The target is the polymerase nucleotidyl transferase domain-containing protein from an Actinomycetes bacterium, and the binder is a nanobody; each chain is numbered sequentially as shown.

Target sequence: MDAAIVVGLQKAKAAFPGADLIVFGSQARGSLRPGSDLDVCALFPTLTKDAFELAYDVSTEIHRHLDLALDVVVCDRQQFNARSQETWTLEYQIRAEGVIV
Starting nanobody sequence: EVQLVESGGGLVQPGGSLRLSCAASGRTSGVAREGWYRQAPGKGRELVAGIYVGTGSTGYADSVKGRFTISRDNAKNTLYLQMNSLRPEDTAVYYCAFFSASYYGYRVRLKSYWGQGTLVTVSS

Predicted complex (target, then binder):
């Protein structure tokens, strides 16, 4: 994964104490291309506000540091951990292939 | 799938006005929020104004409140930004963005779509 993407995501992560940012999809698999969407899961200990608003805040903060098209997924840790045990879920895919920033 | 084309940028003197347009085409179902962002040289993109598609509720950055107005034409699927009382610090590339949301219980997935940008220069 591109070092500039890692640095940009680390800077964005600082705005969200206690959250993890996890890159998944083609970027996590090393399929880097100019102009590719960046798939990011923002994993919060708990959702302190509406999940849509959190996803929007995360997207906005990442765009302060990276000029890439984004696909942002927001979930809480408890739901993520529970769902990631089932092989057909997105959470399972993120746990299996994701790169923690 | 969603294509956004901005227009209306240009060179204007301080105190002048410009109106930006963002024409959207393609599949716009599921778009929940639209907005204008700007990026000055050497800085990150910042939110300028946003509008919720369902309610029409709007919000503005403090730096533009009272001077800029976001609006949308539902029939033309076009987003506007009316910029009045322009200042040199408003100089930036302006981007429109559309945000499509998918829900699964408490999980939300937000996909963003962006235009190419239109340059606004405020200089005497």
């Amino acid at each position: 994964m591109d070092a500039a993407i890692v640095v940009g995501l680390q800077k964005a992560k600082a705005a969200f104490p206690g959250a993890d940012l996890i890159v998944f999809g083609s970027q996590a698999r090393g399929s880097l291309r100019p102009g590719s969407d960046l798939d990011v899961c923002a994993l919060f200990p708990t959702l302190t506000k509406d999940a849509f608003e959190l996803a929007y805040d995360v997207s906005t903060e990442i765009h302060r540091h990276l000029d890439l098209a984004l696909d942002v997924v927001v979930c809480d840790r408890q739901q993520f951990n529970a769902r990631s045990q089932e092989t057909w879920t997105l959470e399972y895919q993120i746990r299996a292939e994701g790169v923690i920033v | 799938e969603v294509q956004l084309v901005e227009s209306g940028g240009g060179l204007v003197q301080p105190g002048g006005s410009l109106r930006l347009s963002c024409a959207a085409s393609g599949r716009t179902s599921g778009v929940a929020r639209e907005g204008w962002y700007r990026q000055a040289p050497g800085k990150g993109r910042e939110l300028v104004a946003g509008i919720y598609v369902g309610t029409g509720s709007t919000g503005y950055a403090d730096s533009v409140k009272g001077r800029f107005t976001i609006s949308r034409d539902n029939a033309k699927n076009t987003l506007y930004l009316q910029m009045n009382s322009l200042r040199p610090e408003d100089t930036a590339v302006y981007y429109c963005a559309f945000f499509s949301a998918s829900y699964y219980g408490y999980r939300v997935r937000l996909k963003s779509y962006w235009g190419q940008g239109t340059l606004v220069t405020v200089s005497s």

Every structure and outcome below was computed by a prediction model, and none has been checked at the bench.

The first mutant carried Y106F, V108T and L110I, all in CDR3 of the starting design, which was the best design so far. Tyr106 touched the target's Gln79. Val108 sat against Ala51 and paired backbone to backbone with Val74, while Leu110 filled a spot between Phe52, Ala55 and Tyr56 and paired with the Val72 backbone. Predicted affinity class for the three edits together: severely compromised. The model gave no reliable placement of this binder, so no new contacts can be read. Threonine is more polar than valine, which may have suited the spot by Ala51 less well, but the edits were not separated.

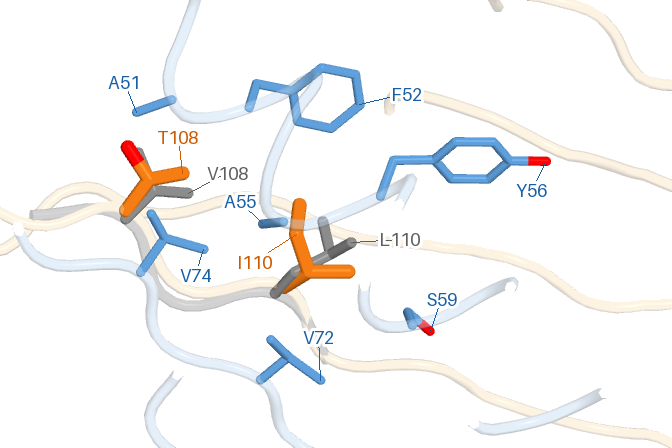
Close-up of L110I and V108T near target residues Ala51, Phe52, Tyr56 and Val74, with the old side chains gray, the new ones orange and the target blue. Here and below, any dashes link polar atoms that lie close in one sampled model; the text counts only contacts that most of the models share.

The second mutant, again built on the starting design, combined R33K in CDR1 with R107Y and S112F in CDR3. Arg33 lay on the target's Phe52 and Tyr56 and formed a salt bridge with Glu53. Arg107 touched Val73 and Leu90 and bridged to Glu91, but sat close to the like-charged Arg83. Ser112 bonded to the Leu70 backbone through both its own backbone and its side chain. Carrying these edits, the binder was predicted to be badly impaired in binding in relation to the best design so far. Its placement was again unreliable. The bulk of Phe112 is one possible cause, since serine's small side chain had been bonded there.

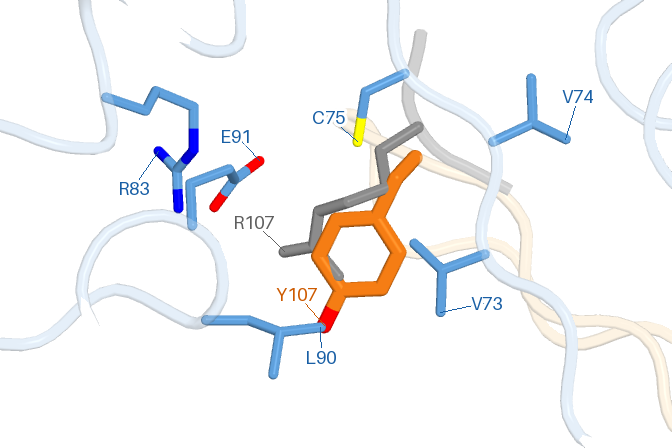
Close-up of R107Y beside target residues Val73, Arg83, Leu90 and Glu91.

Next came F99T, A101I and R107Y, all in CDR3 of the unchanged starting design. Phe99 rested on the target's Tyr56, Ala101 on Phe52, and Arg107 was placed as before. With these edits, the complex with the target was expected to be much less stable. No trustworthy pose emerged. Losing the aromatic ring at 99 may have cost contact with Tyr56, though the prediction cannot assign blame among the three.

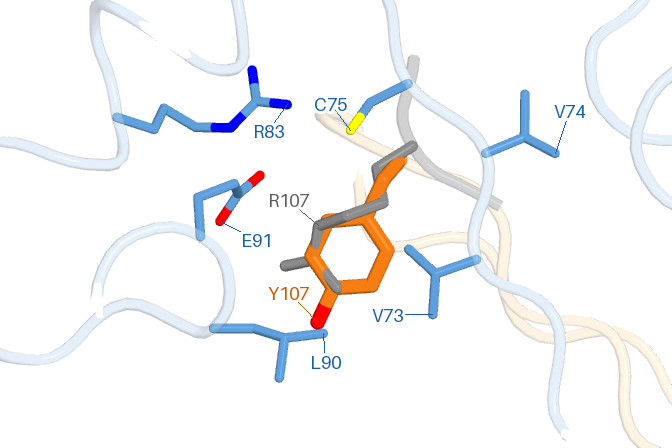
Close-up of R107Y, here made alongside F99T and A101I, near target residues Val73, Arg83, Leu90 and Glu91.

Another mutant of the starting design joined R33K and R107Y with G105D, a CDR3 edit at a glycine that had no steady contact with the target. Introducing the three edits increased the binder's predicted affinity for the target, and this mutant became the best design so far. Lys33 kept its contacts with Phe52 and Tyr56 but not the salt bridge to Glu53. Tyr107 still covered Val73, Leu90 and Glu91, Asp105 touched nothing steadily, and the binder's Tyr103 gained Phe52. Taking a positive charge away from Arg83 probably helped, although the three edits were only tested together.

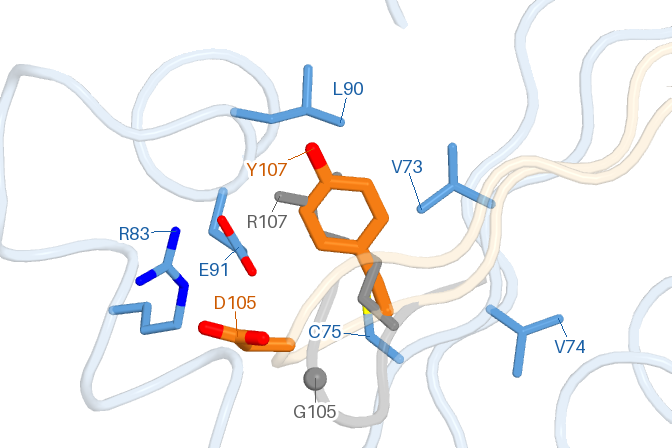
Close-up of R107Y and G105D by target residues Val73, Arg83, Leu90 and Glu91.

On that design, the following mutant placed Y106I, L110M and S112T in CDR3. Tyr106 now touched both Gln79 and Arg83 of the target; Leu110 and Ser112 held the contacts already described. Predicted affinity class for this set: compromised, so the best design so far was kept. Ile106 and Met110 touched the same target residues as their predecessors, and Thr112 kept its backbone pairing with Leu70 but lost the side-chain hydrogen bond. That lost bond is the clearest change, and a plausible contributor.

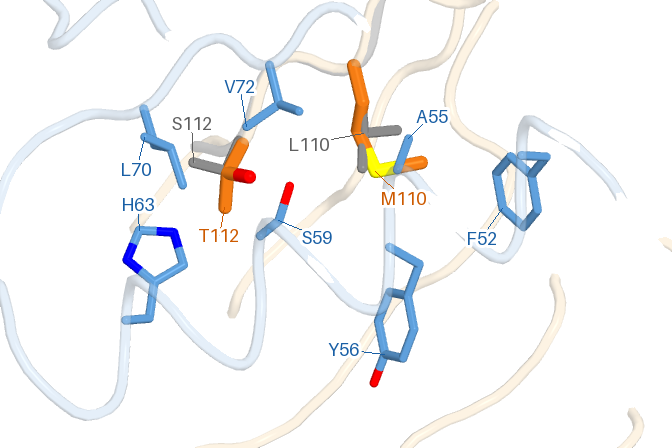
Close-up of L110M and S112T around target residues Phe52, Ala55, Tyr56 and Leu70.

K33E, V108F and L110V were then tried together. Lys33 lay against the target's Phe52 and Tyr56, with Val108 and Leu110 in their usual places. In relation to the best design so far, this mutant was predicted to be strongly impaired in binding, and it was not carried forward. The model could not place it with confidence. Glu33 would bring a negative charge towards the acidic Glu53, a likely source of repulsion.

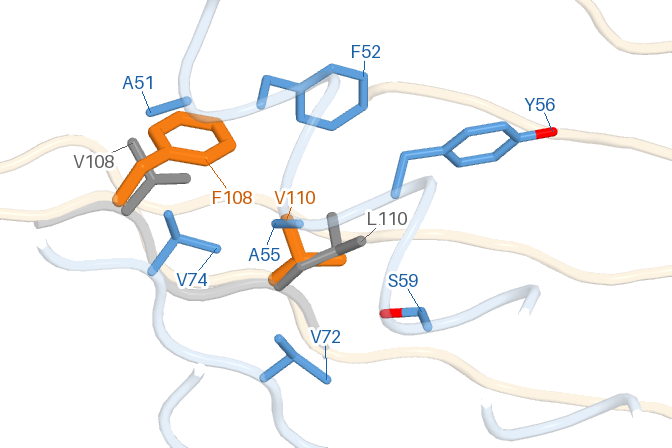
Close-up of L110V and V108F near target residues Ala51, Phe52, Tyr56 and Val74.

The next mutant had K33V, R109N and K111E. Arg109 formed salt bridges with the target's Asp39 and Asp71 and also touched Val73, while Lys111 bridged to Asp37. The complex was expected to be far less stable with these edits, and the best design so far stood. Val33 still covered Phe52 and Tyr56, but Asn109 touched only Val73, and Glu111 made only faint contact with Leu70 and Asp71. Losing positive charge opposite several aspartates probably explains much of the drop.

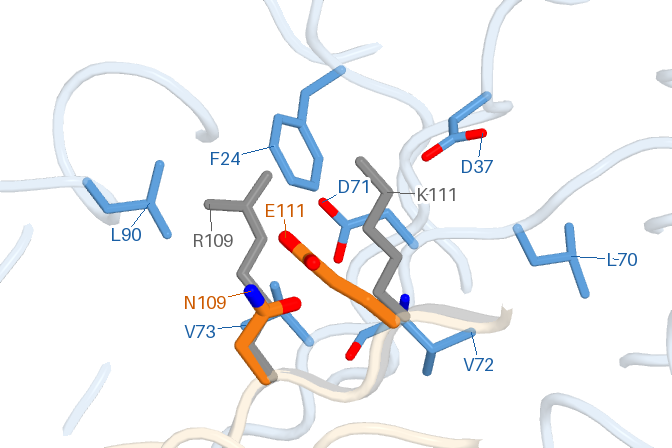
Close-up of R109N and K111E facing target residues Asp37, Asp71, Val72 and Val73.

Y103Q and R109M followed. Tyr103 rested on the target's Phe52, and Arg109 held its two aspartates. Introducing this pair decreased the predicted affinity for the target, so neither edit was kept. Gln103 found no steady contact, and Met109 brushed Val72, Val73 and Leu90. Lys111 picked up a salt bridge with Asp71, which evidently did not make up for the rest. An uncharged methionine cannot replace arginine's salt bridges, a likely part of the loss.

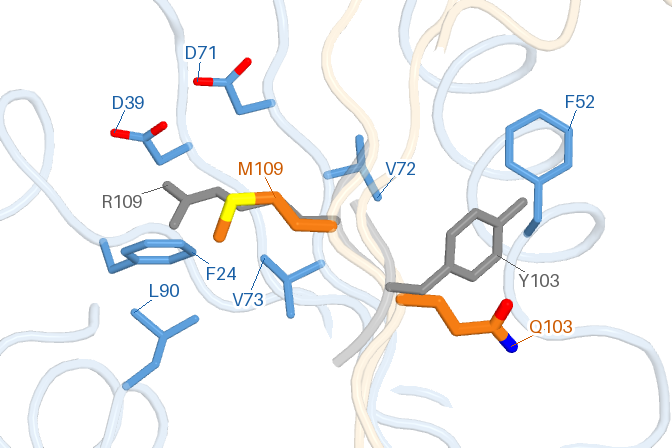
Close-up of R109M and Y103Q near target residues Asp39, Phe52, Asp71 and Val73.

Y52E in CDR2 was then combined with Y107F and L110I. Tyr52 touched the target's Phe52 and Glu53 and hydrogen-bonded to Glu53; Tyr107 covered Val73, Leu90 and Glu91. Predicted affinity class for this trio: severely compromised, leaving the best design so far in place. Glu52 ended up close to Glu53, though Lys33 now bridged to that residue. Phe107 kept its neighbors and added Cys75, while Ile110 lost Tyr56. The exchange of an aromatic ring for a like charge at position 52 is a reasonable suspect.

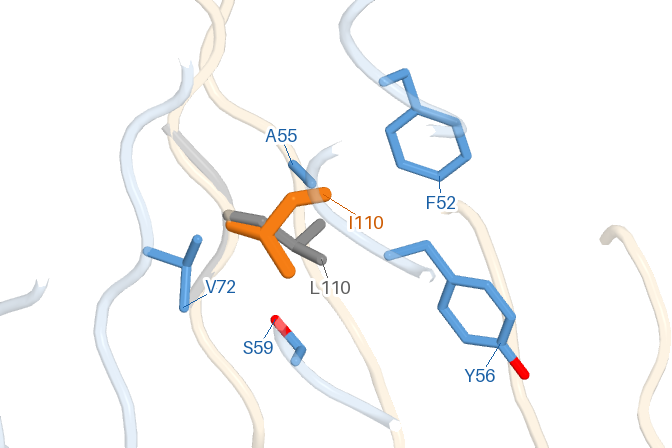
Close-up of L110I among target residues Phe52, Ala55, Tyr56 and Val72.

Position 52 changed again in a mutant with Y52K, F99L and L110V. Tyr52 and Leu110 started from the contacts just given, and Phe99 from its place on the target's Tyr56. Carrying these edits, the binder was predicted to be much weaker than the best design so far, which remained the parent. Lys52 did form a salt bridge with Glu53, as did Lys33, and Leu99 stayed on Tyr56, but Val110 no longer reached it. Favorable charge at 52 was therefore not enough; the lost aromatic contact with Phe52 may matter more.

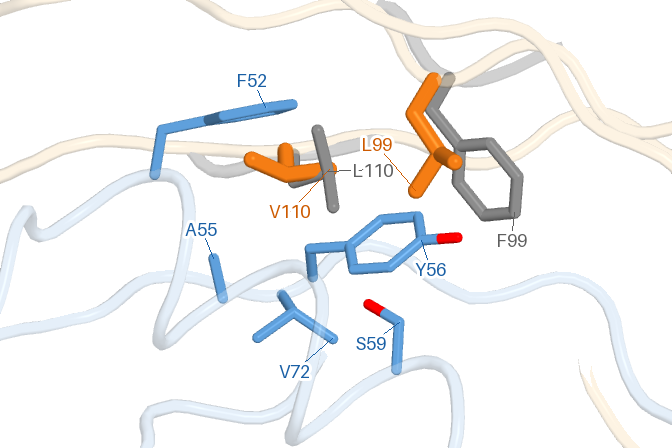
Close-up of L110V and F99L by target residues Phe52, Ala55, Tyr56 and Val72.

Another CDR3 mutant carried Y103S, Y106H and S112K. Tyr103 sat on the target's Phe52, Tyr106 on Gln79 and Arg83, and Ser112 bonded to the Leu70 backbone. The complex was expected to be far less stable, and the edits were dropped. No dependable placement came back. Serine is too small to replace tyrosine's contact surface at 103, which may have contributed.

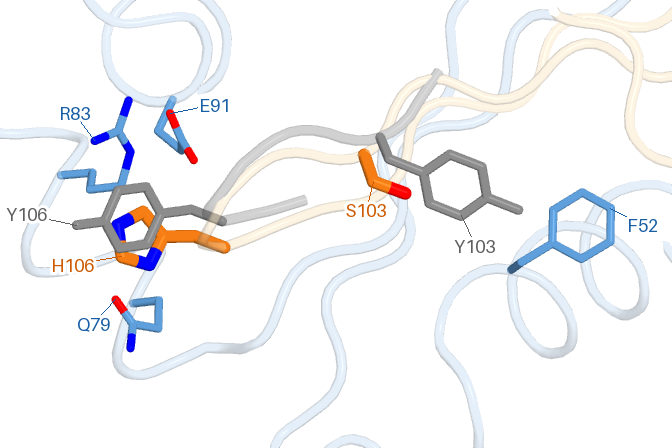
Close-up of Y106H and Y103S near target residues Phe52, Gln79, Arg83 and Glu91.

A101G, Y103S and Y107N were tested next. Ala101 and Tyr103 both touched the target's Phe52, and Tyr107 lay over Val73, Leu90 and Glu91. Together they sharply decreased the predicted affinity, and the best design so far was unchanged. Gly101 and Ser103 only grazed Phe52, while Asn107 moved to Cys75 and hydrogen-bonded to Glu91. Smaller side chains probably left Phe52 poorly covered.

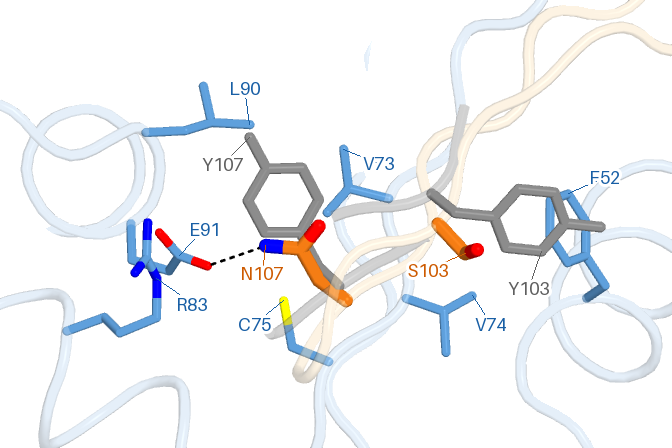
Close-up of Y107N and Y103S near target residues Phe52, Val73, Leu90 and Glu91.

K33R, E34M and Y103P came next. Lys33 touched the target's Phe52 and Tyr56, Glu34 had no steady contact, and Tyr103 lay on Phe52. Predicted affinity class for the set: severely compromised, so none was retained. Arg33 kept its contacts and regained the salt bridge with Glu53, Met34 touched nothing steadily, and Pro103 lost Phe52. That loss may have hurt, but the contacts do not fully explain so large a drop.

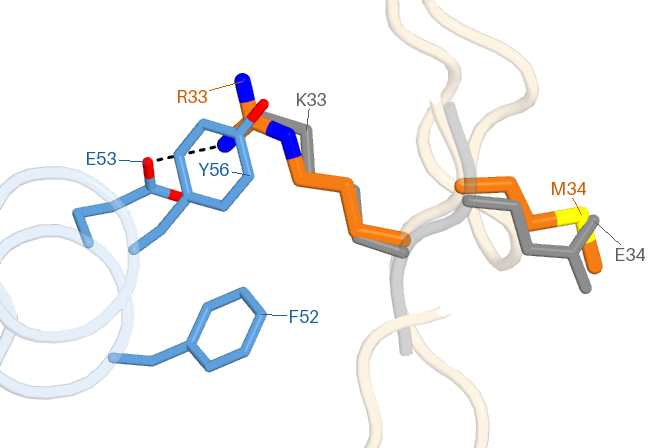
Close-up of K33R and E34M near target residues Phe52, Glu53 and Tyr56.

F99P and Y106G were then paired. Phe99 rested on the target's Tyr56, and Tyr106 on Gln79 and Arg83. In relation to the best design so far, the mutant was predicted to be greatly impaired in binding and was set aside. It had no reliable pose; removing two aromatic side chains at once may have left too little contact.

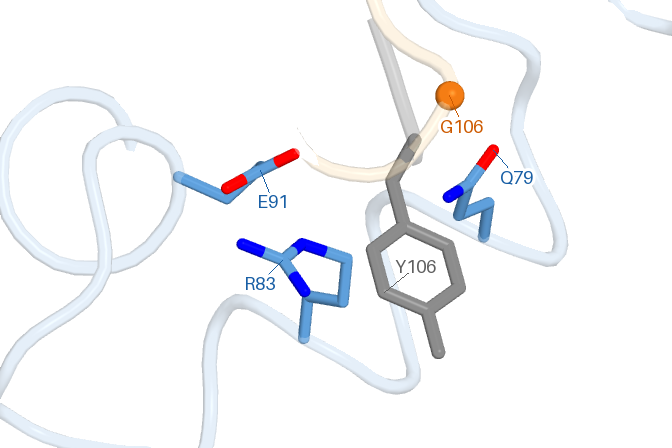
Close-up of Y106G, here paired with F99P, near target residues Gln79, Arg83 and Glu91.

Y106G returned in the company of G54D, a CDR2 edit at a glycine with no steady target contact. Tyr106 still began on the target's Gln79 and Arg83. With both edits, the complex was expected to be more stable, and this mutant became the best design so far. Gly106 made only slight contacts and Asp54 none that lasted, but Asp105 now formed a salt bridge with Arg83, plus a hydrogen bond to it through its backbone. Removing the bulky tyrosine may have given Asp105 room; the contribution of Asp54 is unclear.

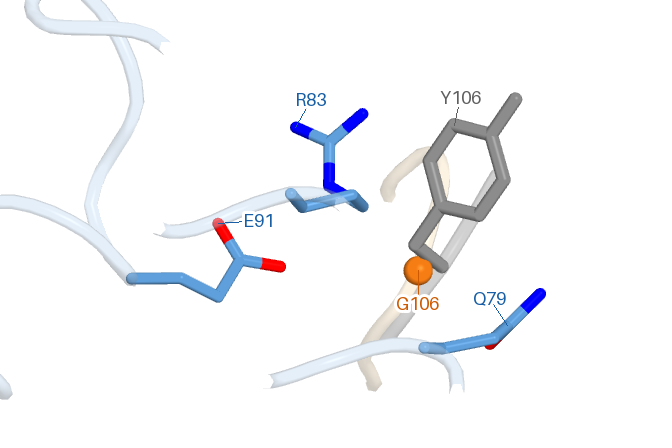
Close-up of Y106G, here paired with G54D, near target residues Gln79, Arg83 and Glu91.

On this new parent, A32F in CDR1 was combined with F99P and S112M in CDR3. Ala32 touched the target's Phe52, Phe99 touched Tyr56, and Ser112 held its backbone and side-chain hydrogen bonds to Leu70. Introducing the three edits increased the predicted affinity for the target, and they were carried forward. Phe32 stayed on Phe52, Pro99 reached both Phe52 and Tyr56, and Met112 gave up the Leu70 bonds for contact with Tyr56. Lys33 also bridged to Glu53. Added nonpolar contact around the two aromatic residues probably outweighed the lost hydrogen bonds.

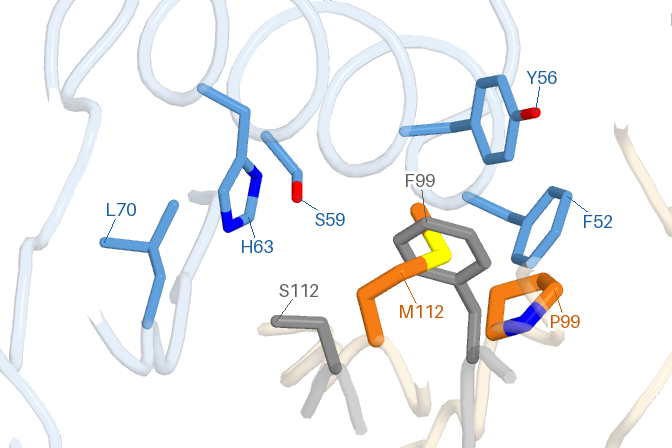
Close-up of S112M and F99P near target residues Phe52, Tyr56, His63 and Leu70.

That mutant was the overall best design, predicted to bind far better than the start, with R33K, G105D, R107Y, G54D, Y106G, A32F, F99P and S112M.

Final nanobody sequence: EVQLVESGGGLVQPGGSLRLSCAASGRTSGVFKEGWYRQAPGKGRELVAGIYVDTGSTGYADSVKGRFTISRDNAKNTLYLQMNSLRPEDTAVYYCAFPSASYYDGYVRLKMYWGQGTLVTVSS

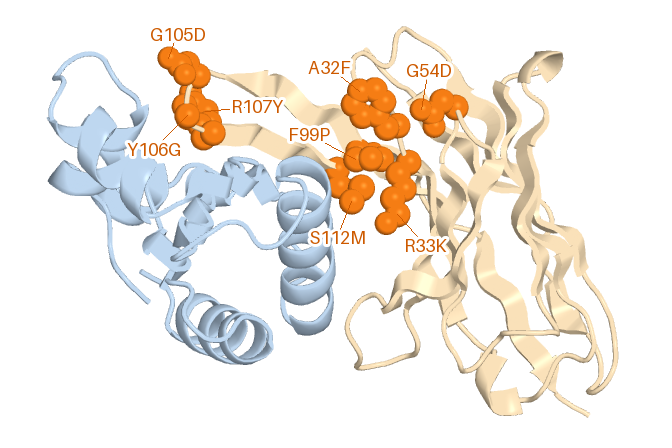
The whole final complex, with the target in pale blue, the binder in pale orange and the side chains that differ from the start as orange spheres.

For this target, the predictions favored a binder that covers Phe52 and Tyr56 with nonpolar or aromatic side chains and meets the surrounding charges with opposite ones. Binder positions 32, 99, 101 and 110 supplied much of that cover. Phe32 and Pro99 worked in the final combination, though Pro99 had failed in other company. Leucine was the safest choice at 110, where isoleucine, valine and methionine appeared only in losing sets. Lysine suited 33, where it could both touch the aromatic pair and reach Glu53. Tyrosine was favored at 52, since neither acid nor lysine there appeared in a winning set.

Arg109 and Lys111 faced Asp39, Asp71 and Asp37, so positive charge looked worth keeping at both. Near Arg83, the predictions favored Asp105, a small Gly106 and an uncharged, aromatic Tyr107. Val108 was best left alone, as threonine and phenylalanine appeared only in failed sets. Position 112 was less settled: methionine succeeded, while phenylalanine, threonine and lysine did not, each in different company. The main things to avoid were negative charge near Glu53 or the aspartates, and thin cover over Phe52. Because edits were always tested in groups, these preferences for single positions remain tentative.